A protein surface that mixes hydrocarbon with charge poses a double problem for a binder. Nonpolar side chains must be covered closely enough to exclude water, while any charged group that loses water needs a polar partner in return. The site considered here is such a surface, a largely helical stretch of the Immunity protein 30 domain-containing protein from Lactococcus hodotermopsidis.

The target sequence, which may be one domain of the protein, is: MVSNMGKLLEEIKHSLENERDFNKTVNILKPLDEEVLREALICLAIDSQNMNYYFLILQLIQENETWTHHLTASRLLSVSLVSFEGAENIALNHLRRAIELDNDNVELKL

The starting design, a minibinder of 66 residues, is: MSLEEEKREAIRKIIDENPDNAVEILEKILKKYKSGFIKILIAEELIRQIKKGNKKYKKLLKKILF

The two are predicted to dock like this:
Amino acid sequence: MVSNMGKLLEEIKHSLENERDFNKTVNILKPLDEEVLREALICLAIDSQNMNYYFLILQLIQENETWTHHLTASRLLSVSLVSFEGAENIALNHLRRAIELDNDNVELKL
Amino acid sequence: MSLEEEKREAIRKIIDENPDNAVEILEKILKKYKSGFIKILIAEELIRQIKKGNKKYKKLLKKILF
């Protein structure tokens, strides 16, 4: 039985890698809950080592900068795309920005 | 299990098994290992702990990120 995640992964991969339609792929990603979005991008980036999965989350940040999107970007670099030059420093910058955005939250005031 | 996942599990075990000494242990790890995304892995776990209310990790997290 194909899971909803498996069907989603196939849709995203097809749109980005086969159709090569970045904007369509961004639109597929926008309505996703952050936990689903994070899992999908991490899995697909591990498999492909395609930096475009990082560029997808960057576009989501550009359109709606949230602390959770920054955590997703950091995780994508630190889990899936570790081999790209500068990935560690870029991931740290995303974590820093996530904390700055979440510092309006009582729980994570530094 | 990937090497990254093994490292995350090890960091979590340090905190869980050494609550009184975890900060000192993690500081020693940060001094000894300069690569392999160790800063990211530790920072993520410290964020988890702070969100749970373990505020003693705020100082170390700030040191890592700023």

All structures and effects on binding described here are computed predictions, with no laboratory measurement behind them. Each mutant carries one substitution in the binder and is compared with the incumbent, the best design so far. The starting design is the first incumbent, and its position on the target cannot be predicted reliably.

## Mutant 1: Lys39Asp

Lys39Asp, in the binder's third helix, scores below the starting design. The substitution replaces a long, positive side chain with a short, negative one. Neither version settles into a trustworthy pose, so no particular contact can be blamed. Lys39 stays.

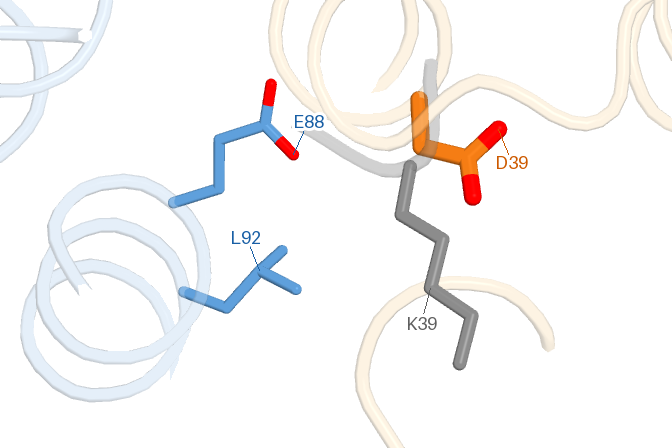
Lys39Asp is shown with the old side chain in gray, the new one in orange, and target residues Glu88 and Leu92 in blue. Here and below, any dashes link polar atoms that lie close in one sampled model; the text follows the consensus of the predictions, so the two can differ.

## Mutant 2: Lys58Val

Lys58Val, in the fourth helix, scores level with the starting design. A small, branched hydrocarbon takes the place of a flexible cation, but the binder's placement remains uncertain and there are no dependable contacts to compare. The incumbent is unchanged.

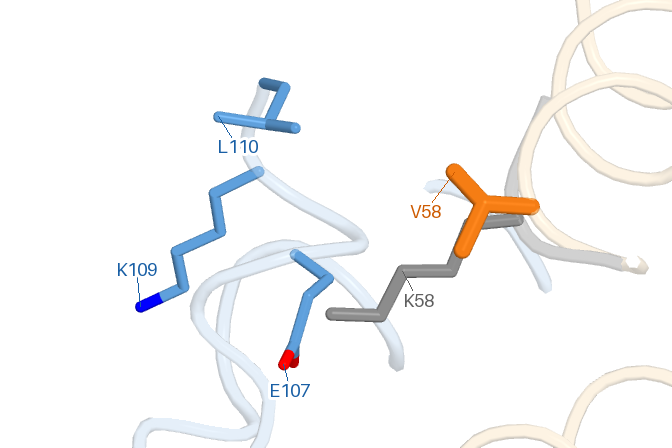
Lys58Val is shown with target residues Glu107, Lys109 and Leu110.

## Mutant 3: Ile47Tyr

The predicted effect of Ile47Tyr, in the third helix, is positive, and a credible pose now emerges. The tyrosine lies against the target's Ile99, Asp102 and Leu108 and forms a hydrogen bond with Asp102. It plausibly suits this spot because its ring can cover aliphatic side chains while its hydroxyl serves a carboxylate, something isoleucine cannot do. This mutant becomes the incumbent.

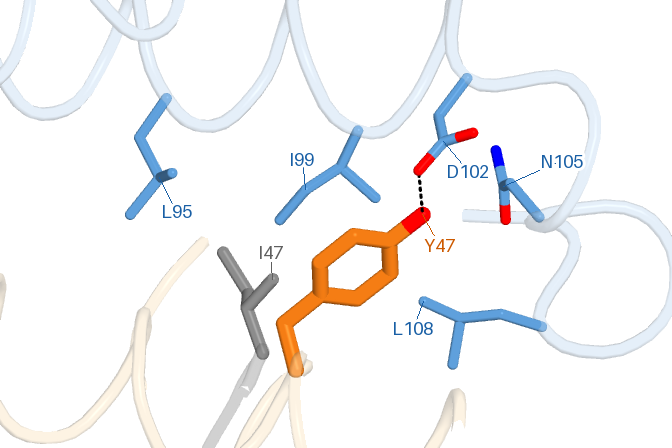
Ile47Tyr is shown among target residues Leu95, Ile99, Asp102, Asn105 and Leu108.

## Mutant 4: Phe66Tyr

Phe66Tyr, at the binder's C-terminus, scores far above the incumbent. Phenylalanine rests against the target's Arg96 and Leu110; tyrosine keeps Arg96, leaves Leu110 and makes a hydrogen bond to Glu100. Elsewhere, the binder's Phe37 gains contact with the target's Val82, Ala87 and Glu88. The added hydroxyl may fix the end of the chain and so help the whole binder to seat. Tyr66 is carried forward alongside Tyr47.

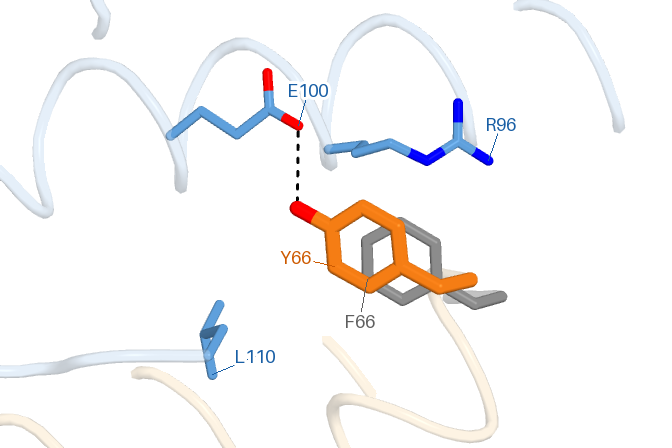
Phe66Tyr is shown with target residues Arg96, Glu100 and Leu110.

## Mutant 5: Leu65Ile

Leu65Ile, at the end of the fourth helix, has a neutral predicted effect. Both isomers touch the target's Arg96 and Ile99 and form a backbone hydrogen bond to Arg96, so the branch point seems to matter little. The binder's Tyr47 gains contacts with the target's Asn103 backbone and Leu110, while binder Lys58 leaves target Leu108, with no net benefit. Leu65 is retained.

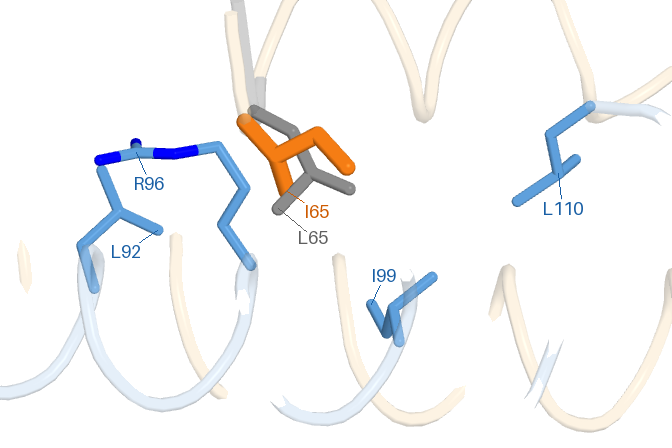
Leu65Ile is shown with target residues Leu92, Arg96, Ile99 and Leu110.

## Mutant 6: Ile40Phe

With Ile40Phe, in the third helix, the design scores far below the incumbent. Isoleucine sits among the target's Ser78, Glu88, Ala91 and Leu92. Phenylalanine gives up Glu88 and reaches Ser74 and Leu95, but the binder's Phe37 loses target Ala87 and Glu88, and binder Glu4 loses target Val79. The ring probably takes more room than the site offers and displaces its neighbours. It is not kept.

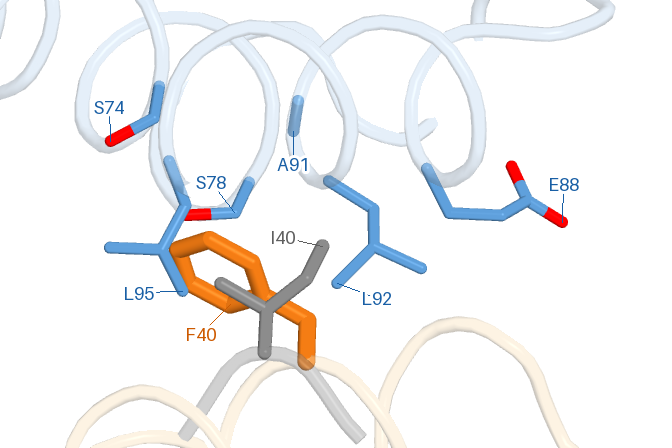
Ile40Phe is shown among target residues Ser74, Ser78, Glu88, Ala91, Leu92 and Leu95.

## Mutant 7: Ile64Ser

The predicted effect of Ile64Ser, in the fourth helix, is strongly negative. Either side chain only grazes the target's Leu92, and the binder's Leu65 even gains contact with target Leu95, so the interface does not explain the drop. Isoleucine may support the binder's own fold in a way that small, polar serine cannot. Ile64 stays.

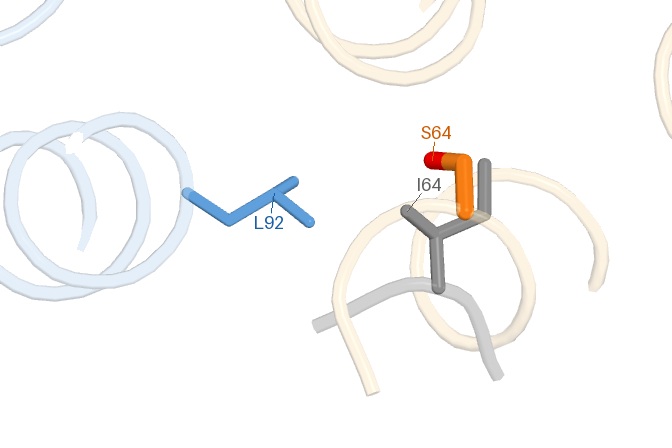
Ile64Ser is shown beside target residue Leu92.

## Mutant 8: Arg8Trp

Arg8Trp, in the first helix, scores far below the incumbent. The binder's arginine lies close to the target's Arg75, an apparent repulsion that tryptophan replaces with direct contact. Binder Lys58 also gains a hydrogen bond to the backbone of target Leu108. However, the binder's Phe37 comes away from target Ala87 and Glu88, which may outweigh these gains. The incumbent stands.

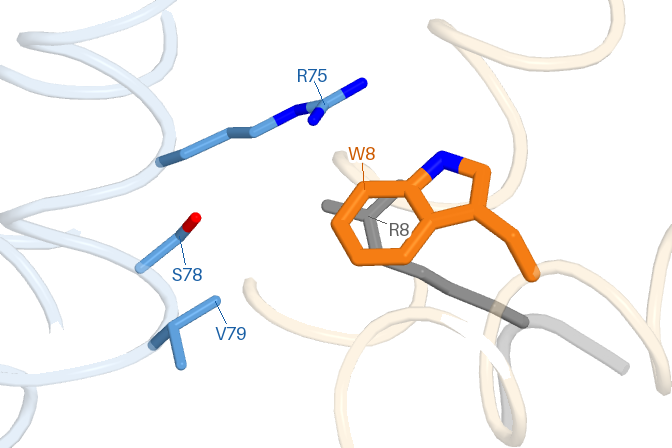
Arg8Trp is shown with target residues Arg75, Ser78 and Val79.

## Mutant 9: Glu44Lys

Reversing a charge in the third helix, Glu44Lys has a negative predicted effect. Glutamate forms a salt bridge with the target's Arg75 and leans on Leu95, whereas lysine keeps only the Leu95 contact. New salt bridges, from binder Glu4 to target Arg75 and from binder Lys51 to target Asp104, apparently fail to compensate, and contacts with target Ser78 and Val79 also lapse. Glu44 is retained.

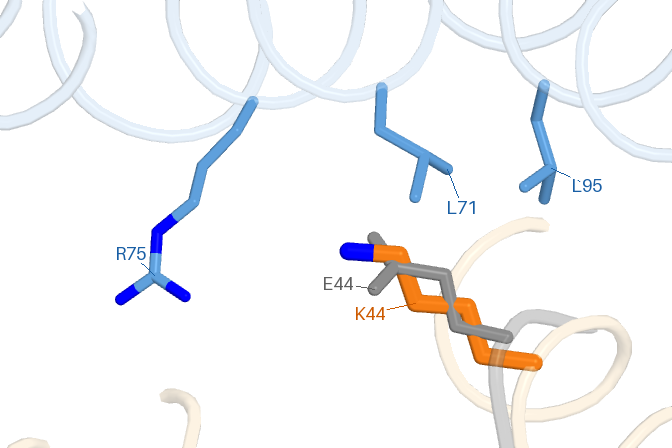
Glu44Lys is shown with target residues Leu71, Arg75 and Leu95.

## Mutant 10: Glu44Asp

Glu44Asp scores below the incumbent too. Aspartate preserves the salt bridge to the target's Arg75 but, being one methylene shorter, no longer touches Leu95. Taken with the lysine result, this suggests that the position needs both a negative charge and enough hydrocarbon to cover the leucine. Aspartate's lower helix propensity may add to the cost. Glutamate stays.

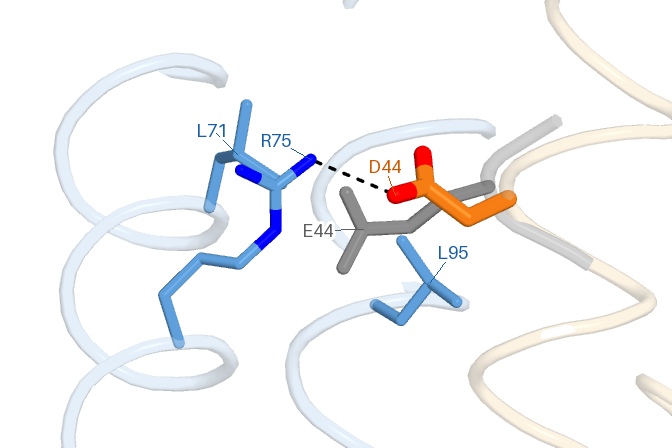
Glu44Asp is shown with target residues Leu71, Arg75 and Leu95.

## Mutant 11: Phe37Leu

For Phe37Leu, in the loop before the third helix, the predicted effect is negative. The phenyl ring spans the target's Ser78, Val82, Ala87 and Glu88, while leucine reaches only Ser78. Contacts shift at the other end of the interface, including a new salt bridge from binder Lys51 to target Asp104, but the likelier cause is that leucine is too small to cover this patch. Phe37 remains.

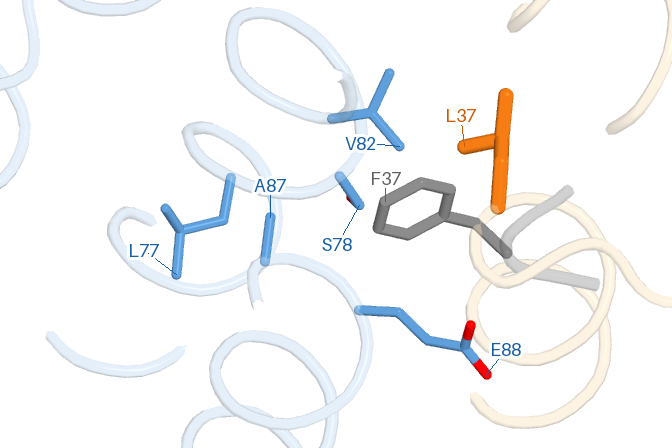
Phe37Leu is shown with target residues Leu77, Ser78, Val82, Ala87 and Glu88.

## Mutant 12: Arg8Glu

Arg8Glu scores far below the incumbent. Glutamate turns the like-charge pairing with the target's Arg75 into a salt bridge, and binder Lys39 gains another with target Glu88. Yet the binder's Phe37 moves onto target Val79, abandoning Val82, Ala87 and Glu88. A favorable charge pair seems to be worth little if the binder shifts out of its seat in forming it. Arg8 stays.

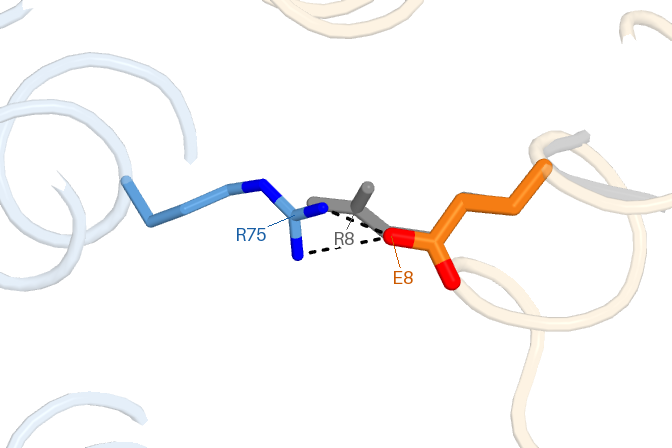
Arg8Glu is shown with target residue Arg75, the old binder being laid onto the new pose.

## Mutant 13: Arg8Met

The predicted effect of Arg8Met is also strongly negative. Methionine makes no lasting contact with the target, whose Arg75 pairs with binder Glu4, and the binder's Phe37 again trades target Val82, Ala87 and Glu88 for Val79. Aromatic, acidic and flexible nonpolar replacements have thus all drawn Phe37 away from Ala87 and Glu88. Arg8 may help maintain the binder's shape or orientation, though its own contacts do not show how. It is kept.

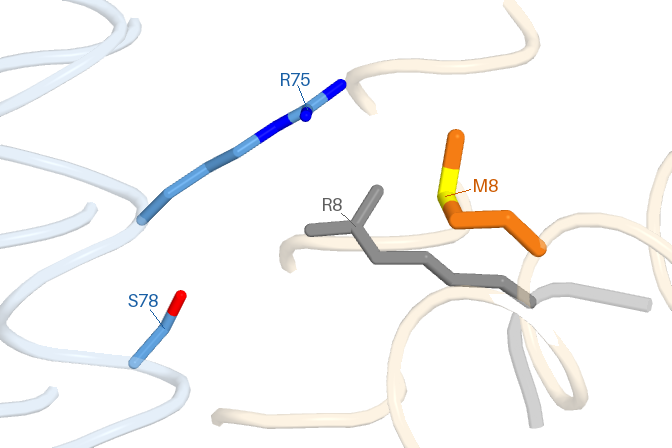
Arg8Met is shown with target residues Arg75 and Ser78.

## Mutant 14: Ile40Val

Ile40Val scores above the incumbent. The smaller side chain holds on to the target's Ala91 and Leu92 while releasing Ser78 and Glu88. The binder's Phe37 now extends to target Leu77 and Ala91 and forms a backbone hydrogen bond with Glu88. Removing a methylene probably lets the neighbouring loop settle closer, the converse of the crowding inferred for phenylalanine. Val40 joins Tyr47 and Tyr66 in the new incumbent.

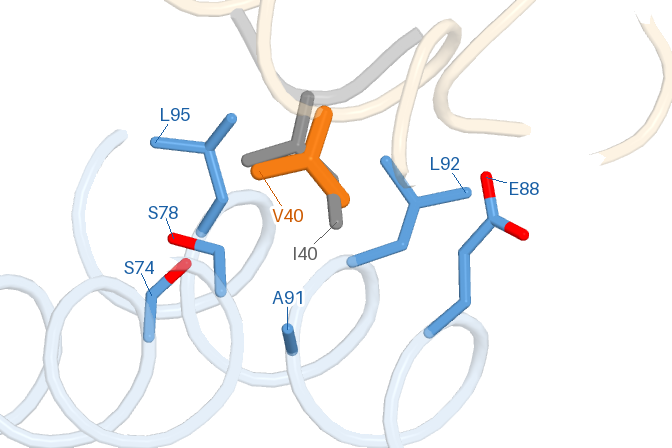
Ile40Val is shown among target residues Ser74, Ser78, Glu88, Ala91, Leu92 and Leu95.

## Mutant 15: Ile50Leu

Ile50Leu, in the third helix, scores about the same as the incumbent. Either isomer meets the target's Leu108, and the loss of contact between binder Lys39 and target Leu92 carries no evident cost. Hydrocarbon of this size appears sufficient, however it branches. Ile50 is left in place.

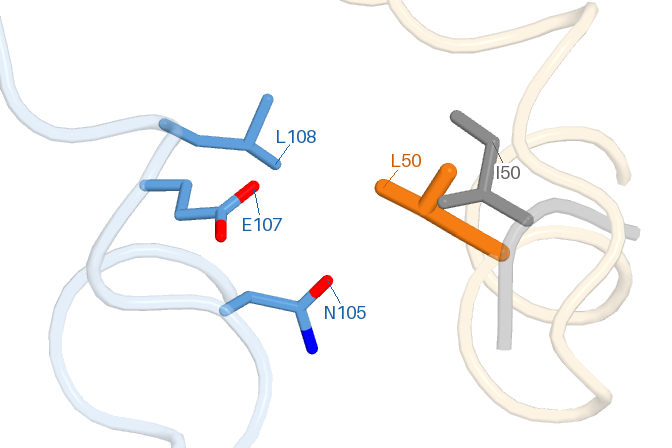
Ile50Leu is shown with target residues Asn105, Glu107 and Leu108.

## Mutant 16: Lys34Asp

Lys34Asp, in the loop leading to Phe37, has a negative predicted effect. Lysine only brushes the target's Glu88, and aspartate has no persistent partner. The binder's Phe37 loses target Leu77 and Ala91, and binder Arg8 no longer rests on target Arg75. The acid may be repelled by Glu88 or may reshape the loop, in either case loosening the ring's fit. Lys34 stays.

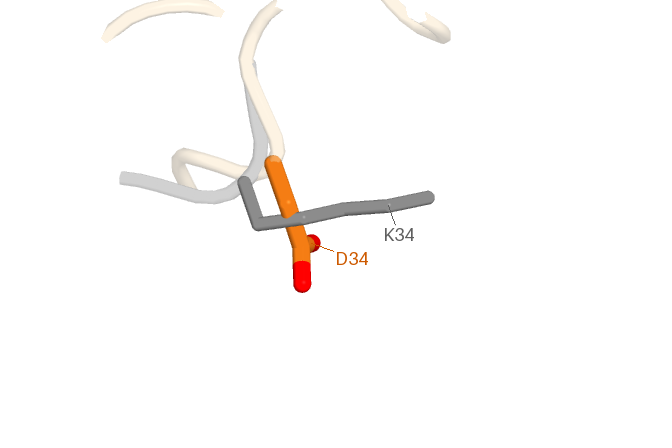
Lys34Asp is shown alone, with no target residue close enough to be drawn.

## Mutant 17: Leu61Phe

Leu61Phe, in the fourth helix, scores far below the incumbent. Leucine lies against the target's Ile99, but with phenylalanine the complex can no longer be modelled reliably. The rigid ring may be too bulky for the interface or the binder's core, although without a dependable pose the cause is uncertain. Leu61 is retained.

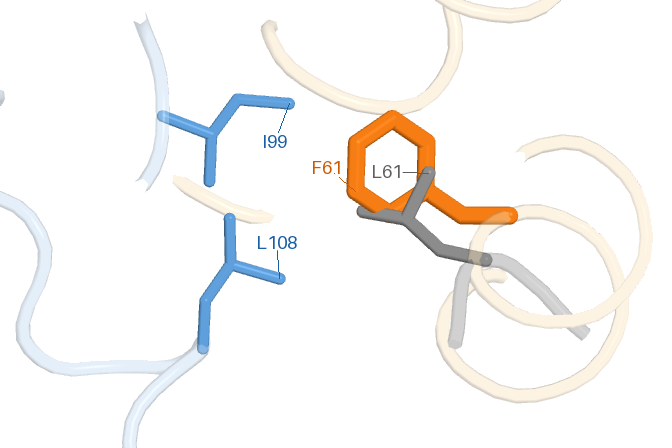
Leu61Phe is shown with target residues Ile99 and Leu108.

## Mutant 18: Lys58Leu

The predicted effect of Lys58Leu is neutral. Lysine donates a hydrogen bond to the backbone of the target's Glu107 and touches Leu108. Leucine gives up the bond but lies against both residues, while binder Tyr47 loses target Leu108. Nonpolar contact seems to offset what is lost, and, as with valine earlier, the charge appears dispensable. The incumbent keeps Lys58.

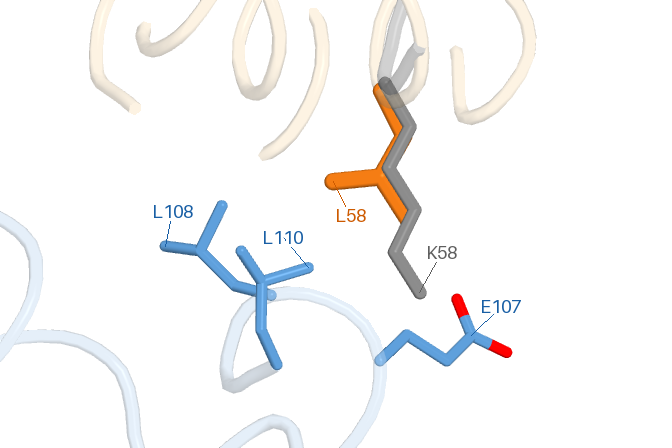
Lys58Leu is shown with target residues Glu107, Leu108 and Leu110.

## Mutant 19: Ile64Tyr

Ile64Tyr scores far below the incumbent. Isoleucine now rests on the target's Leu92, whereas tyrosine finds no stable contact. Polar links also break across the interface, from binder Phe37, Lys55 and Tyr66 to target Glu88, Glu107 and Glu100, respectively. Since both serine and tyrosine fare poorly, a medium-sized aliphatic residue may be needed here to hold the binder in shape. Ile64 stays.

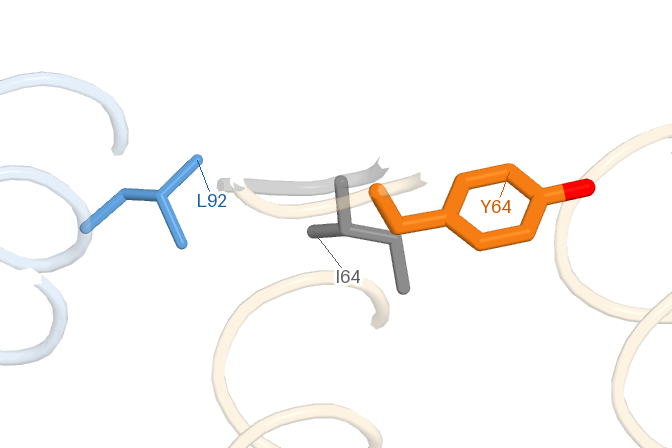
Ile64Tyr is shown beside target residue Leu92.

## What the target asks of a binder

The best design overall is mutant 14, which combines Ile47Tyr, Phe66Tyr and Ile40Val. It scores far above the starting design, and its interface is predicted with confidence.

Its sequence is: MSLEEEKREAIRKIIDENPDNAVEILEKILKKYKSGFIKVLIAEELYRQIKKGNKKYKKLLKKILY

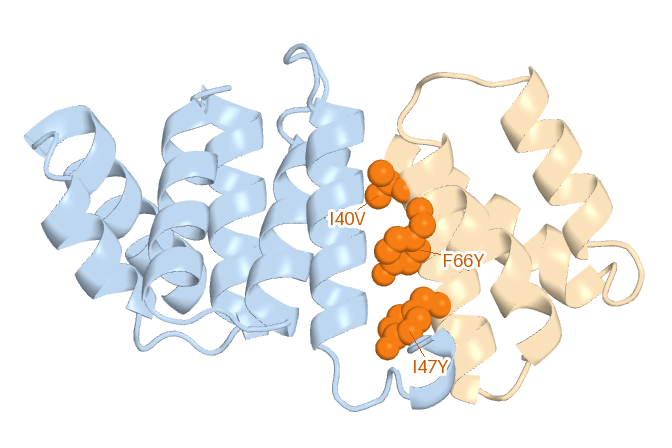
The final complex is shown with the target in pale blue, the binder in pale orange, and the side chains that differ from the start as orange spheres.

The predictions favor side chains that serve both the nonpolar and the charged parts of this surface. Tyrosines at binder positions 47 and 66 cover target side chains while hydrogen bonding to Asp102 and Glu100. Glutamate at binder position 44 likewise pairs with the target's Arg75 and covers Leu95, and neither a shorter acid nor a base replaces it.

Among the nonpolar positions, size appears decisive. The binder's Phe37 supplies a broad ring for the target patch around Leu77, Val82, Ala87 and Ala91, and seems to fit best beside a small valine at position 40. Binder Leu61 and Ile64, facing target Ile99 and Leu92, are best left as medium-sized aliphatic residues. Binder positions 50 and 65 accept leucine or isoleucine, and position 58 accepts lysine or leucine.

The predictions disfavor aromatic bulk at binder positions 40, 61 and 64, serine at 64, and aspartate at 34 or, on weaker structural evidence, at 39. They also favor keeping the binder's Arg8 despite its nearness to the target's Arg75, since every replacement tried scores far lower and unsettles Phe37.